# Substitutions in a minibinder against ZnuC

The target is the zinc import ATP-binding protein ZnuC from Actinomycetes.

Target sequence: MSQLRVSGLGASLGGRSVLEGVDLEVEAGELVGLIGPNGAGKTTLIRSILGLIPSSGSVETDGAIGYVPQRHEFAWDFPISVRDAVLQAVTVRRGLLGRARTPHFRAVEEALSLVGMRDLAKRPIGELSGGQRQRVLVARALAIRPAVLLLDEPFTGLDMPTQEMLMDLFRSLADGGRALLMTTHDLIGARAGCDRLYLLRRTIVASGTPADLADADPWIRAFDVRPDNPILDALGVRA

Starting binder sequence: DKYKKLLIIALYFLVNNYGSEENKKYVMKQLKAFYKYFSKRDKDIAEKMKKAIELAKKDIKKAKKYLKELEQ

The two are predicted to dock like this:
């Protein structure tokens, strides 16, 4: 059973506490949403889980963690093909003289197939649409065959049909046995598409299935909105 | 540094495509594309790419060795 377990996680940036006592877990086969307003600590939590910043508490995982960063963090104007971009993700840890071998090429082919990008393998990454770029970032993470996939705001800047197709992809990847944790501030989409949700505002305000989160109060507290905010009706939660 | 990370990617490209005379044209094309990319962004790295291209015209193994030294 591949899973991610975060226990008592705290983190500070520049001497300021950003996260306090965060507890969450993601089971194999689950697509879990981590939602909260900008500044709630979502990216800080992902970076803490990855060991990129100091944190307290514990992070336990059974297997490799694949990280899907925000699209703007990647150099899309670099003159490489889709295939080479994914291959680089598999081979970077072998050192300069480490040649790609048959298993690495197979991992790349499998990753591209999983995200529906095999036919574009030779396409320069700069020519891709936003949705295709997102699929390449997912393929890069998949190529190391992770048990856990962390996706940082994967829908930002994409139109609704593209977001729908990506959600279908993430569901498919979870159904394949992976544990997926996705950050987003698309509350309606996350409620509709995720198996469970974590509402984050420095700590976990509330969590559970969409049905477990039917009351408005946790949403009001997590997002610091007025009880009459129209988003609450749109979410279908009870006052 | 962003450009140092991209240089590392270029080094892995060279390693992964090194092999036959048939790849020589492809590797040279990609090295020229990397040079053009870096020349607009980081002159020091661009000069390193230019030297790698000149070495590759003579012997791709020499270019690969030079790029390996640059990673260090």
């Amino acid at each position: 059973m591949s899973q991610l377990r975060v226990s008592g996680l705290g983190a500070s940036l520049g001497g300021r506490s950003v996260l306090e006592g965060v507890d969450l877990e993601v089971e194999a086969g689950e697509l879990v949403g981590l939602i909260g307003p900008n500044g709630a600590g979502k990216t800080t939590l992902i970076r803490s889980i990855l060991g990129l910043i100091p944190s307290s508490g514990s992070v336990e995982t059974d297997g490799a963690i694949g990280y899907v960063p925000q699209r703007h963090e990647f150099a899309w104007d670099f003159p490489i093909s889709v295939r080479d971009a994914v291959l680089q993700a598999v081979t970077v840890r072998r050192g300069l003289l480490g040649r790609a071998r048959t298993p690495h090429f197979r991992a790349v082919e499998e990753a591209l197939s999983l995200v529906g990008m095999r036919d574009l393998a030779k396409r320069p990454i700069g020519e891709l649409s936003g949705g295709q770029r997102q699929r390449v970032l997912v393929a890069r993470a998949l190529a190391i065959r992770p048990a856990v996939l962390l996706l940082d705001e994967p829908f930002t800047g994409l139109d609704m049909p593209t977001q729908e197709m990506l959600m279908d992809l993430f569901r498919s990847l979870a159904d394949g046995g992976r544990a997926l944790l996705m950050t987003t501030h698309d509350l309606i989409g996350a409620r509709a598409g995720c198996d469970r949700l974590y509402l984050l505002r420095r700590t976990i305000v509330a969590s559970g299935t969409p049905a477990d989160l039917a009351d408005a109060d946790p949403w009001i507290r997590a997002f610091d909105v007025r009880p009459d905010n129209p988003i609450l009706d749109a979410l279908g939660v009870r006052a | 540094d962003k450009y140092k990370k991209l240089l590392i990617i270029a080094l892995y490209f060279l390693v992964n495509n090194y092999g036959s005379e048939e790849n020589k044209k492809y590797v040279m094309k990609q090295l020229k594309a990397f040079y053009k990319y870096f020349s607009k962004r980081d002159k020091d790295i661009a000069e390193k790419m230019k030297k790698a291209i000149e070495l590759a015209k003579k012997d791709i193994k020499k270019a690969k060795k030079y790029l390996k030294e640059l990673e260090q």

All structures and binding changes here are computed predictions, not measurements.

## Ile9Lys and Asn16Glu

Is the Ile9Lys, Asn16Glu design predicted to bind at least as well as the starting sequence? No, it falls short.

In the binder's first helix, Ile9 rests against target Phe78 and Gln88, while Asn16 only grazes target Thr91 and the Gly98–Ala100 loop. The variant cannot be placed reliably, so its contacts are unknown. A charge beside Phe78 may be costly, but the effects of the two substitutions cannot be separated.

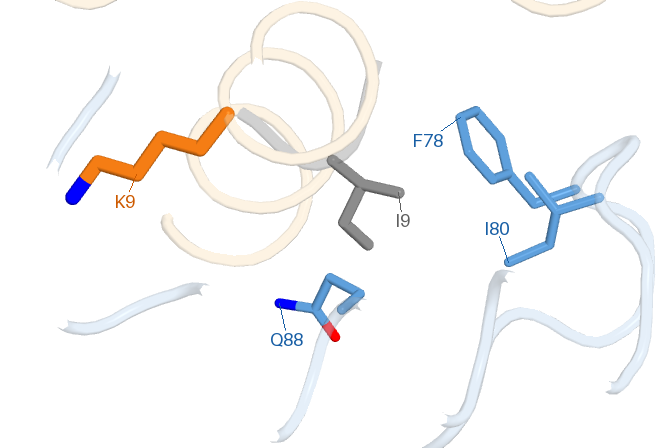
Ile9Lys is overlaid on the earlier pose, with the old side chain gray, the new one orange, and target Phe78, Ile80 and Gln88 blue. Dashes in these pictures mark polar contacts in a single prediction; the text follows the consensus of the predictions, so the two can differ.

## Leu6Glu and Glu71Leu

What is the net effect of Leu6Glu with Glu71Leu? A loss in predicted binding.

Binder Leu6, in helix 1, lies against target Ala75 and Phe78, and binder Glu71, in helix 4, meets target Leu96. No dependable pose emerges for the variant. Glutamate plausibly suits the nonpolar patch less than leucine does, though either substitution could be responsible.

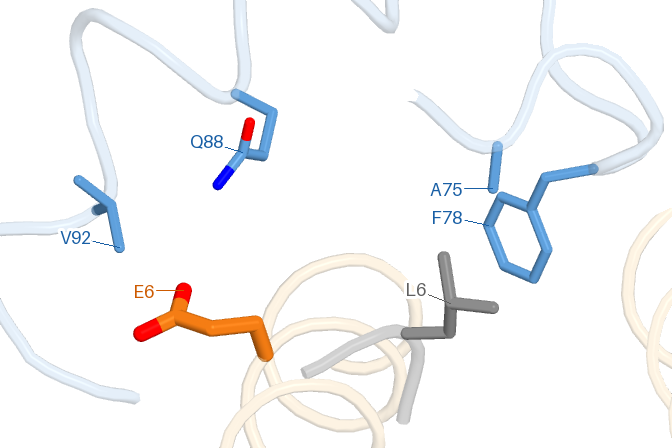
Leu6Glu is overlaid on the earlier pose beside target Ala75, Phe78, Gln88 and Val92.

## Ala33Ile

Would Ala33Ile strengthen the binder's modelled grip? No, it weakens it.

Ala33, in binder helix 2, sets its methyl group against target Pro79. With isoleucine, the binder's placement becomes uncertain. A larger, branched side chain may not fit where the helix comes so close to the proline ring.

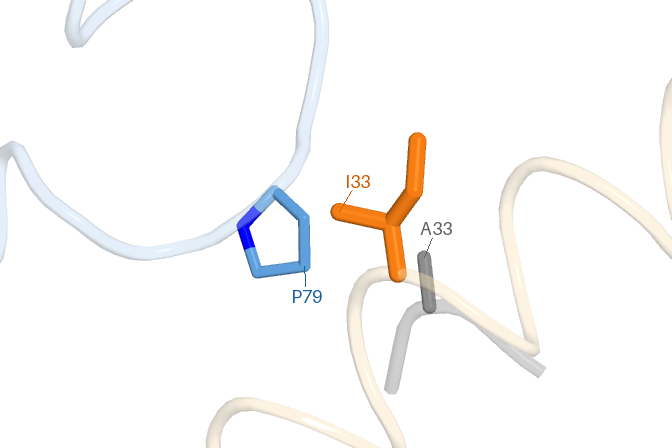
Ala33Ile is overlaid on the earlier pose beside target Pro79.

## Tyr18Glu

How does Tyr18Glu compare with the starting sequence in predicted affinity? It falls short.

Tyr18, in the binder loop after helix 1, hydrogen-bonds through its backbone to target Arg99. Glutamate might seem a natural partner for arginine, yet the variant has no reliable pose. Since either residue could supply that backbone bond, the contacts do not explain the loss.

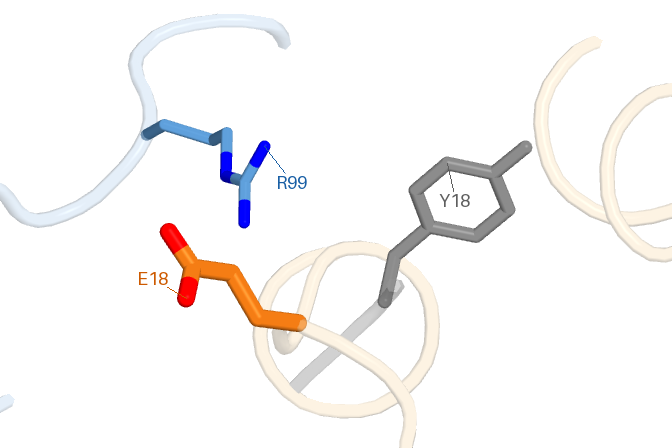
Tyr18Glu is overlaid on the earlier pose beside target Arg99.

## Tyr12Arg

Does Tyr12Arg at least match the starting sequence in predicted binding? Yes, and it surpasses it by far.

Tyr12, in binder helix 1, leans on target Thr91, Val92 and Leu96. Arginine instead hydrogen-bonds to the Leu96 backbone, while binder Lys68 loses contact with that leucine. A long, flexible hydrogen-bond donor appears to suit the edge of this loop better than a rigid ring. This design becomes the parent sequence, the one on which further substitutions are made.

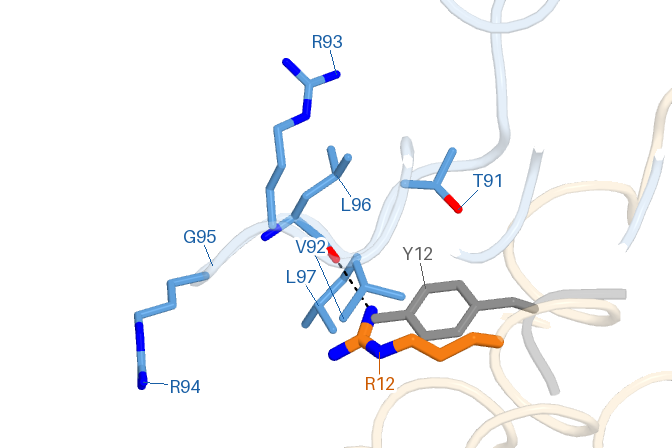
Tyr12Arg is shown with target residues Thr91 through Leu97.

## Asn17Gln

What does Asn17Gln do to binding overall? It brings a large predicted loss.

Asn17, at the end of binder helix 1, only brushes target Arg83 and Asp84. Glutamine keeps the amide and adds a methylene, yet the complex is no longer modelled with confidence. Such faint contacts offer no explanation for so large an effect.

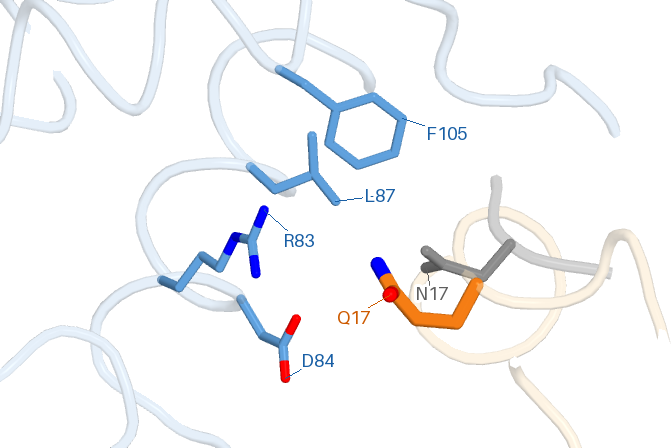
Asn17Gln is shown with target Arg83, Asp84, Leu87 and Phe105.

## Val15Tyr and Asn16Asp

Would Val15Tyr with Asn16Asp tighten the predicted grip? No, it loosens it greatly.

In the parent sequence, Val15 skims target Leu97, Gly98 and Arg99, while Asn16 hydrogen-bonds to target Thr91 and touches Ala100. The new Tyr15 finds no steady partner, and Asp16 lies against target Arg99 instead. Binder Arg12 also loses its bond to the target's Leu96 backbone. The missing hydrogen bonds may account for the drop, but neither substitution can be singled out.

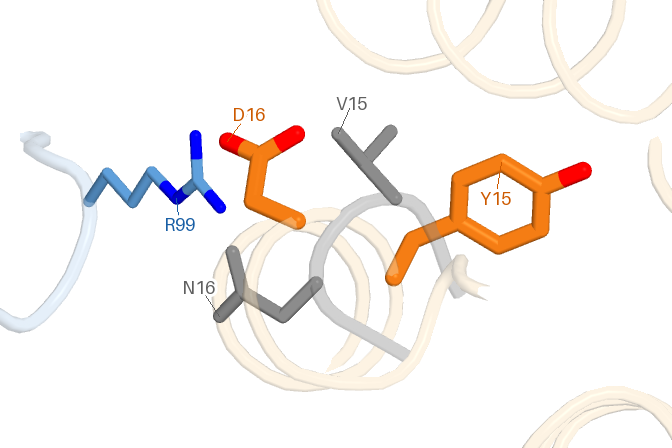
Val15Tyr and Asn16Asp are shown near target Arg99, with the old binder overlaid on the new pose.

## Tyr37Asn

How does the predicted affinity of Tyr37Asn compare with that of the parent sequence? It is far lower.

Tyr37, in binder helix 2, hydrogen-bonds to target Asp77 and spreads across Asp77, Phe78 and Pro79. The asparagine design has no trustworthy pose. Asparagine can form hydrogen bonds too, but probably lacks the reach and broad surface needed to cover this loop.

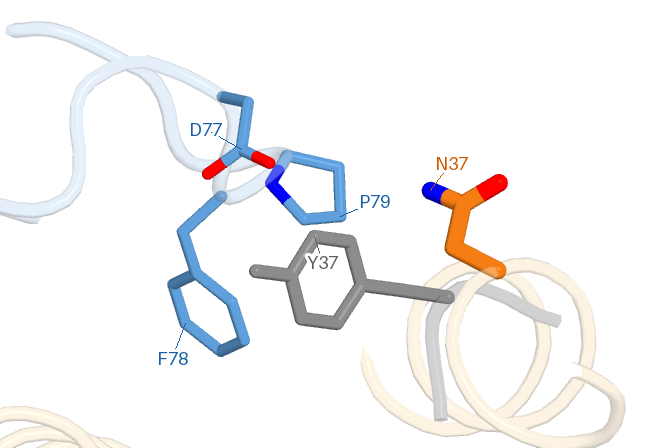
Tyr37Asn is overlaid on the earlier pose beside target Asp77, Phe78 and Pro79.

## Ile9Leu and Arg12Tyr

Does Ile9Leu with Arg12Tyr clear the bar set by the parent sequence? No, its predicted binding falls far short.

The design reshapes the side chain facing target Phe78 and Gln88 and removes the arginine bonded to the target's Leu96 backbone. Its own placement is uncertain. Undoing the favorable Tyr12Arg could be enough to cause the loss, so this says little about leucine at position 9.

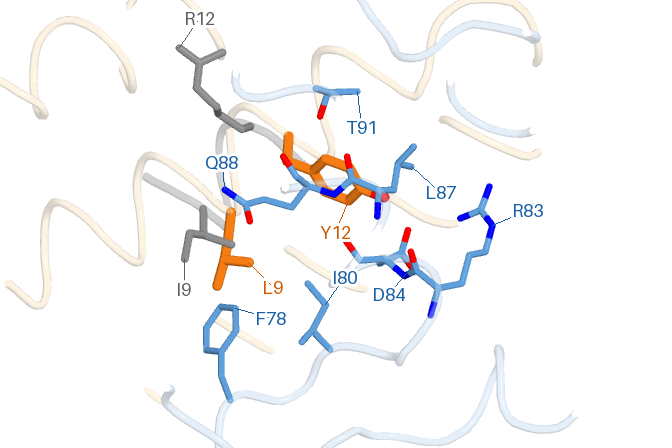
Ile9Leu and Arg12Tyr are overlaid on the earlier pose, with target residues including Phe78, Gln88 and Thr91.

## Ile9Lys

What is the net effect of Ile9Lys alone? A large loss in predicted binding.

Binder Ile9 normally fits against target Phe78 and Gln88, and with lysine no convincing complex emerges. This time the substitution is isolated from Asn16Glu. The likely cost is taking a charged group out of water and putting it against an aromatic ring where a nonpolar side chain had fitted.

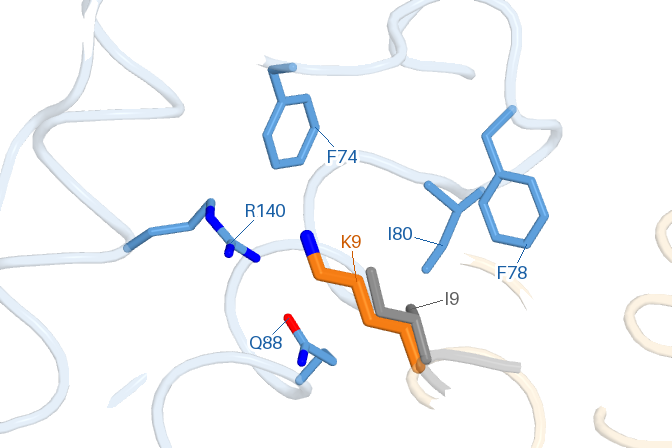
Ile9Lys is overlaid on the earlier pose, with target residues including Phe78, Ile80 and Gln88.

## Asn16Phe

Would Asn16Phe strengthen the modelled hold on the target? No, it weakens it sharply.

Binder Asn16 hydrogen-bonds to target Thr91 and touches Ala100. Phenylalanine, whose ring cannot make that bond, lies against target Gly98 and Arg99. Binder Arg12 loses its bond to target Leu96, and binder Leu6 parts from target Ala75, suggesting that the bulky ring disturbs the seating of helix 1.

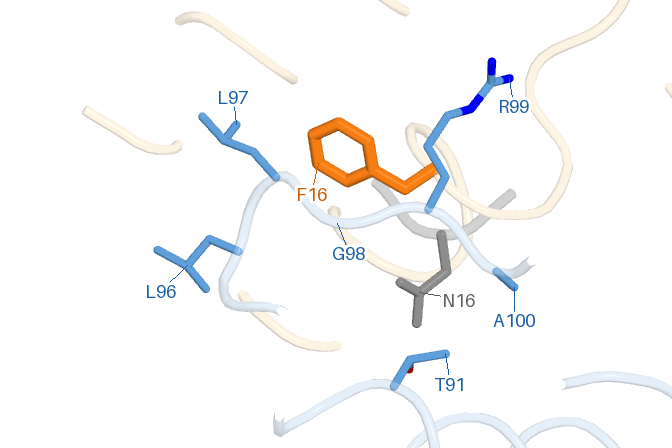
Asn16Phe is shown with target Thr91 and Leu96 through Ala100.

## Phe13Trp and Glu71Leu

How does Phe13Trp with Glu71Leu compare with the parent sequence? It outperforms it in predicted affinity.

Phe13, in binder helix 1, sits against target Asp84. Tryptophan keeps that contact and adds a hydrogen bond, as its indole NH allows, while binder Tyr26 gives up its own bond to Asp84. Binder Leu71 reaches target Leu96, whereas Glu71 has no steady contact in the parent sequence. Binder Leu11 also meets Leu96, and the binder's Tyr18 backbone regains its bond to target Arg99. Either substitution could supply the gain, and both are carried forward.

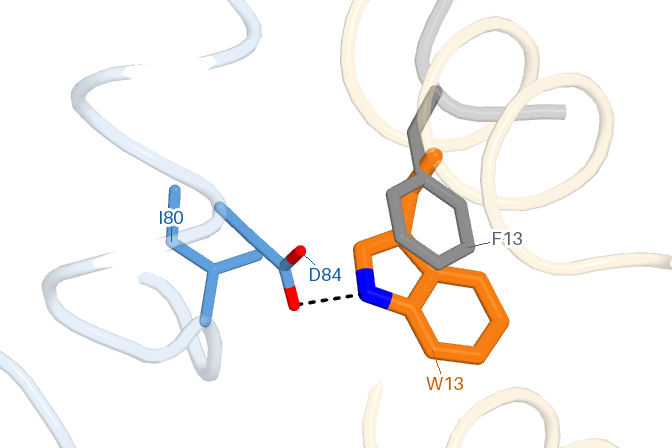
Phe13Trp is shown with target Ile80 and Asp84.

## Asn16Thr

Is Asn16Thr expected to bind at least as well as the new parent sequence? Yes, it roughly matches it.

Binder Asn16 now touches target Leu87 and Ala100 and hydrogen-bonds to the Ala100 backbone. Threonine preserves that bond and contacts target Ala100 and Phe105. Another compact, neutral, polar side chain seems able to do the same job. With no clear gain, Asn16 stays.

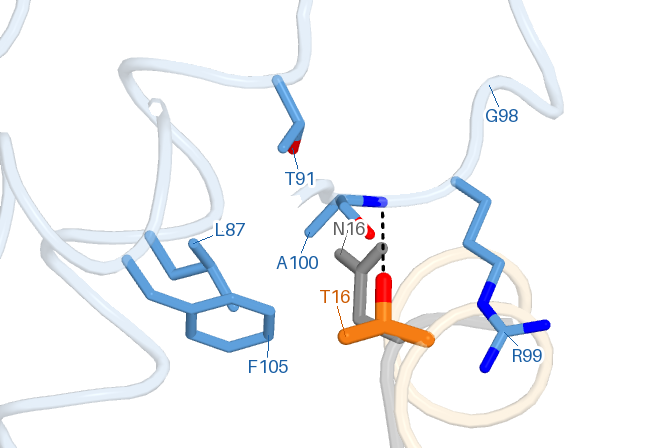
Asn16Thr is shown with target residues including Leu87, Ala100 and Phe105.

## Phe38Leu

What is the overall effect of Phe38Leu? Predicted binding drops steeply.

Phe38, in binder helix 2, presses against target Phe78. Leucine makes no lasting target contact, and a new contact between binder Arg12 and target Leu96 does not compensate. Being hydrophobic is apparently not enough here, and the ring's reach and shape probably matter.

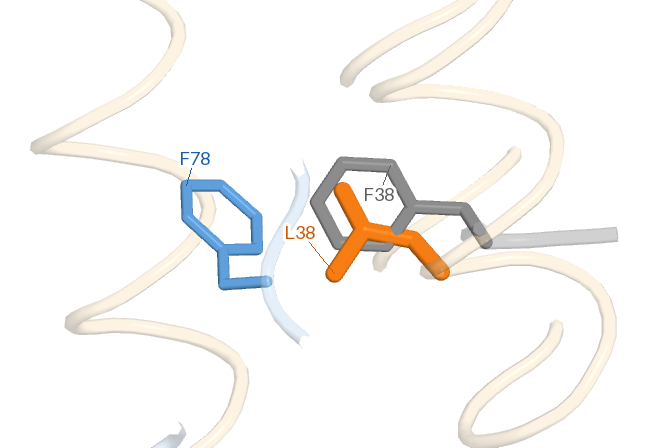
Phe38Leu is shown with target Phe78.

## Ile45Ala

Would Ile45Ala strengthen the binder's predicted grip? Yes, it does.

Position 45 lies in binder helix 3, where neither isoleucine nor alanine steadily touches the target. Elsewhere, binder Asn16 gains contact with target Arg99 and bonds to it through its own backbone. Binder Leu11 and Val15 lose contact with target Leu96 and Arg99, respectively, and binder Arg12 loses a bond to the target's Gly95 backbone. The helices may settle differently around the smaller residue, but the contacts do not clearly explain the gain. Ala45 joins the parent sequence.

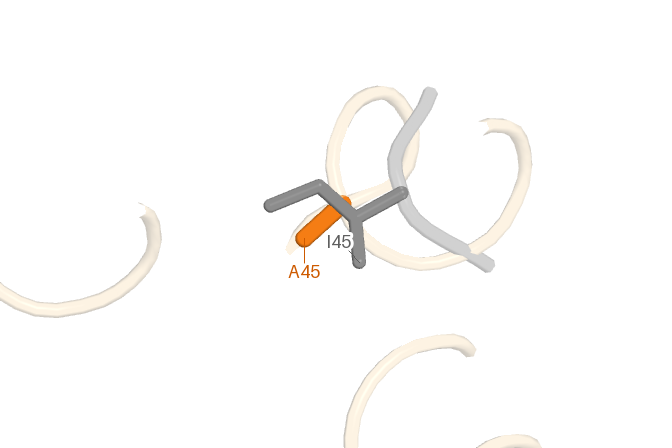
Ile45Ala is shown with no target residue close enough to draw.

## Asn16Trp

Where does Asn16Trp stand against the parent sequence in computed affinity? Far below it.

Binder Asn16 touches and hydrogen-bonds with target Arg99 and Ala100, whereas tryptophan only rests against Arg99. Binder Tyr18 and Tyr37 lose their respective bonds to target Arg99 and Asp77, and binder Lys68 leaves target Leu97. Binder Arg12 gains bonds to the target backbone at Thr91 and Gly95, plus contact with Leu96, without making up the difference. As with phenylalanine, a large ring here seems to shift the wider interface.

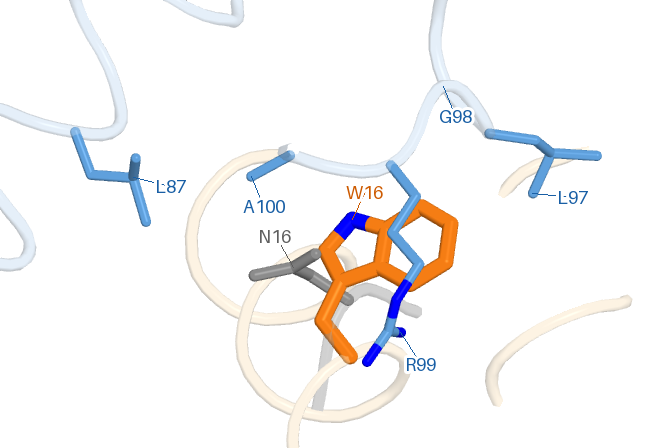
Asn16Trp is shown with target Leu87 and Leu97 through Ala100.

## Ala10Lys

Does Ala10Lys at least equal the parent sequence in predicted binding? No, it falls far short.

Ala10, in binder helix 1, makes only glancing contact with target Phe78. The lysine design cannot be positioned with confidence. A long, charged side chain may crowd the nonpolar cluster around that ring, though no new contacts are available to confirm this.

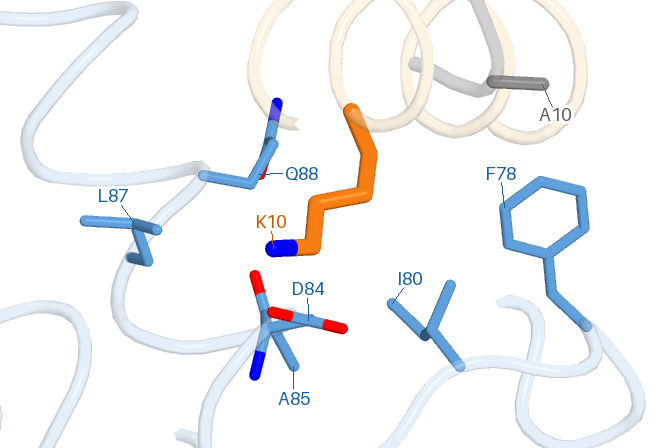
Ala10Lys is overlaid on the earlier pose, with target residues including Phe78, Ile80 and Asp84.

## Tyr12Arg, Phe13Trp, Ile45Ala and Glu71Leu together

The best design carries these four substitutions. It has a confidently modelled interface and is predicted to bind far better than the starting sequence.

Final binder sequence: DKYKKLLIIALRWLVNNYGSEENKKYVMKQLKAFYKYFSKRDKDAAEKMKKAIELAKKDIKKAKKYLKELLQ

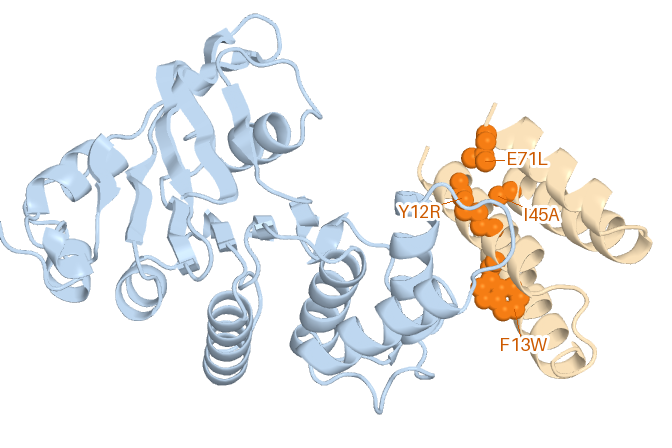
The final complex is shown with the target pale blue, the binder pale orange, and the side chains that differ from the start as orange spheres.

## What the predictions favor against ZnuC

The predictions favor a close, largely nonpolar fit around target Phe78 and Pro79. Binder Leu6, Ile9, Phe34 and Phe38 supply it, with a small alanine at position 33 and another nearby at position 10. At the rim, binder Tyr37 combines a broad ring with a hydrogen bond to target Asp77, binder Arg41 forms a salt bridge with the same aspartate, and binder Gln30 bonds to the target's Pro79 backbone.

Along the target's Leu96–Ala100 loop, they favor hydrogen bonds involving the backbone. This calls for arginine at binder position 12 and a compact, neutral, polar residue, asparagine or threonine, at position 16, with Asn17 and Tyr18 left in place. Trp13, which bonds to target Asp84, and Leu71 are supported only as a pair, and Leu71 is not among the final contacts. Alanine at position 45 helps from outside the interface.

The substitutions to avoid, according to the predictions, are lysine at binder positions 9 and 10, large rings at 16, added bulk at 33, and removal of the aromatic rings at 37 and 38.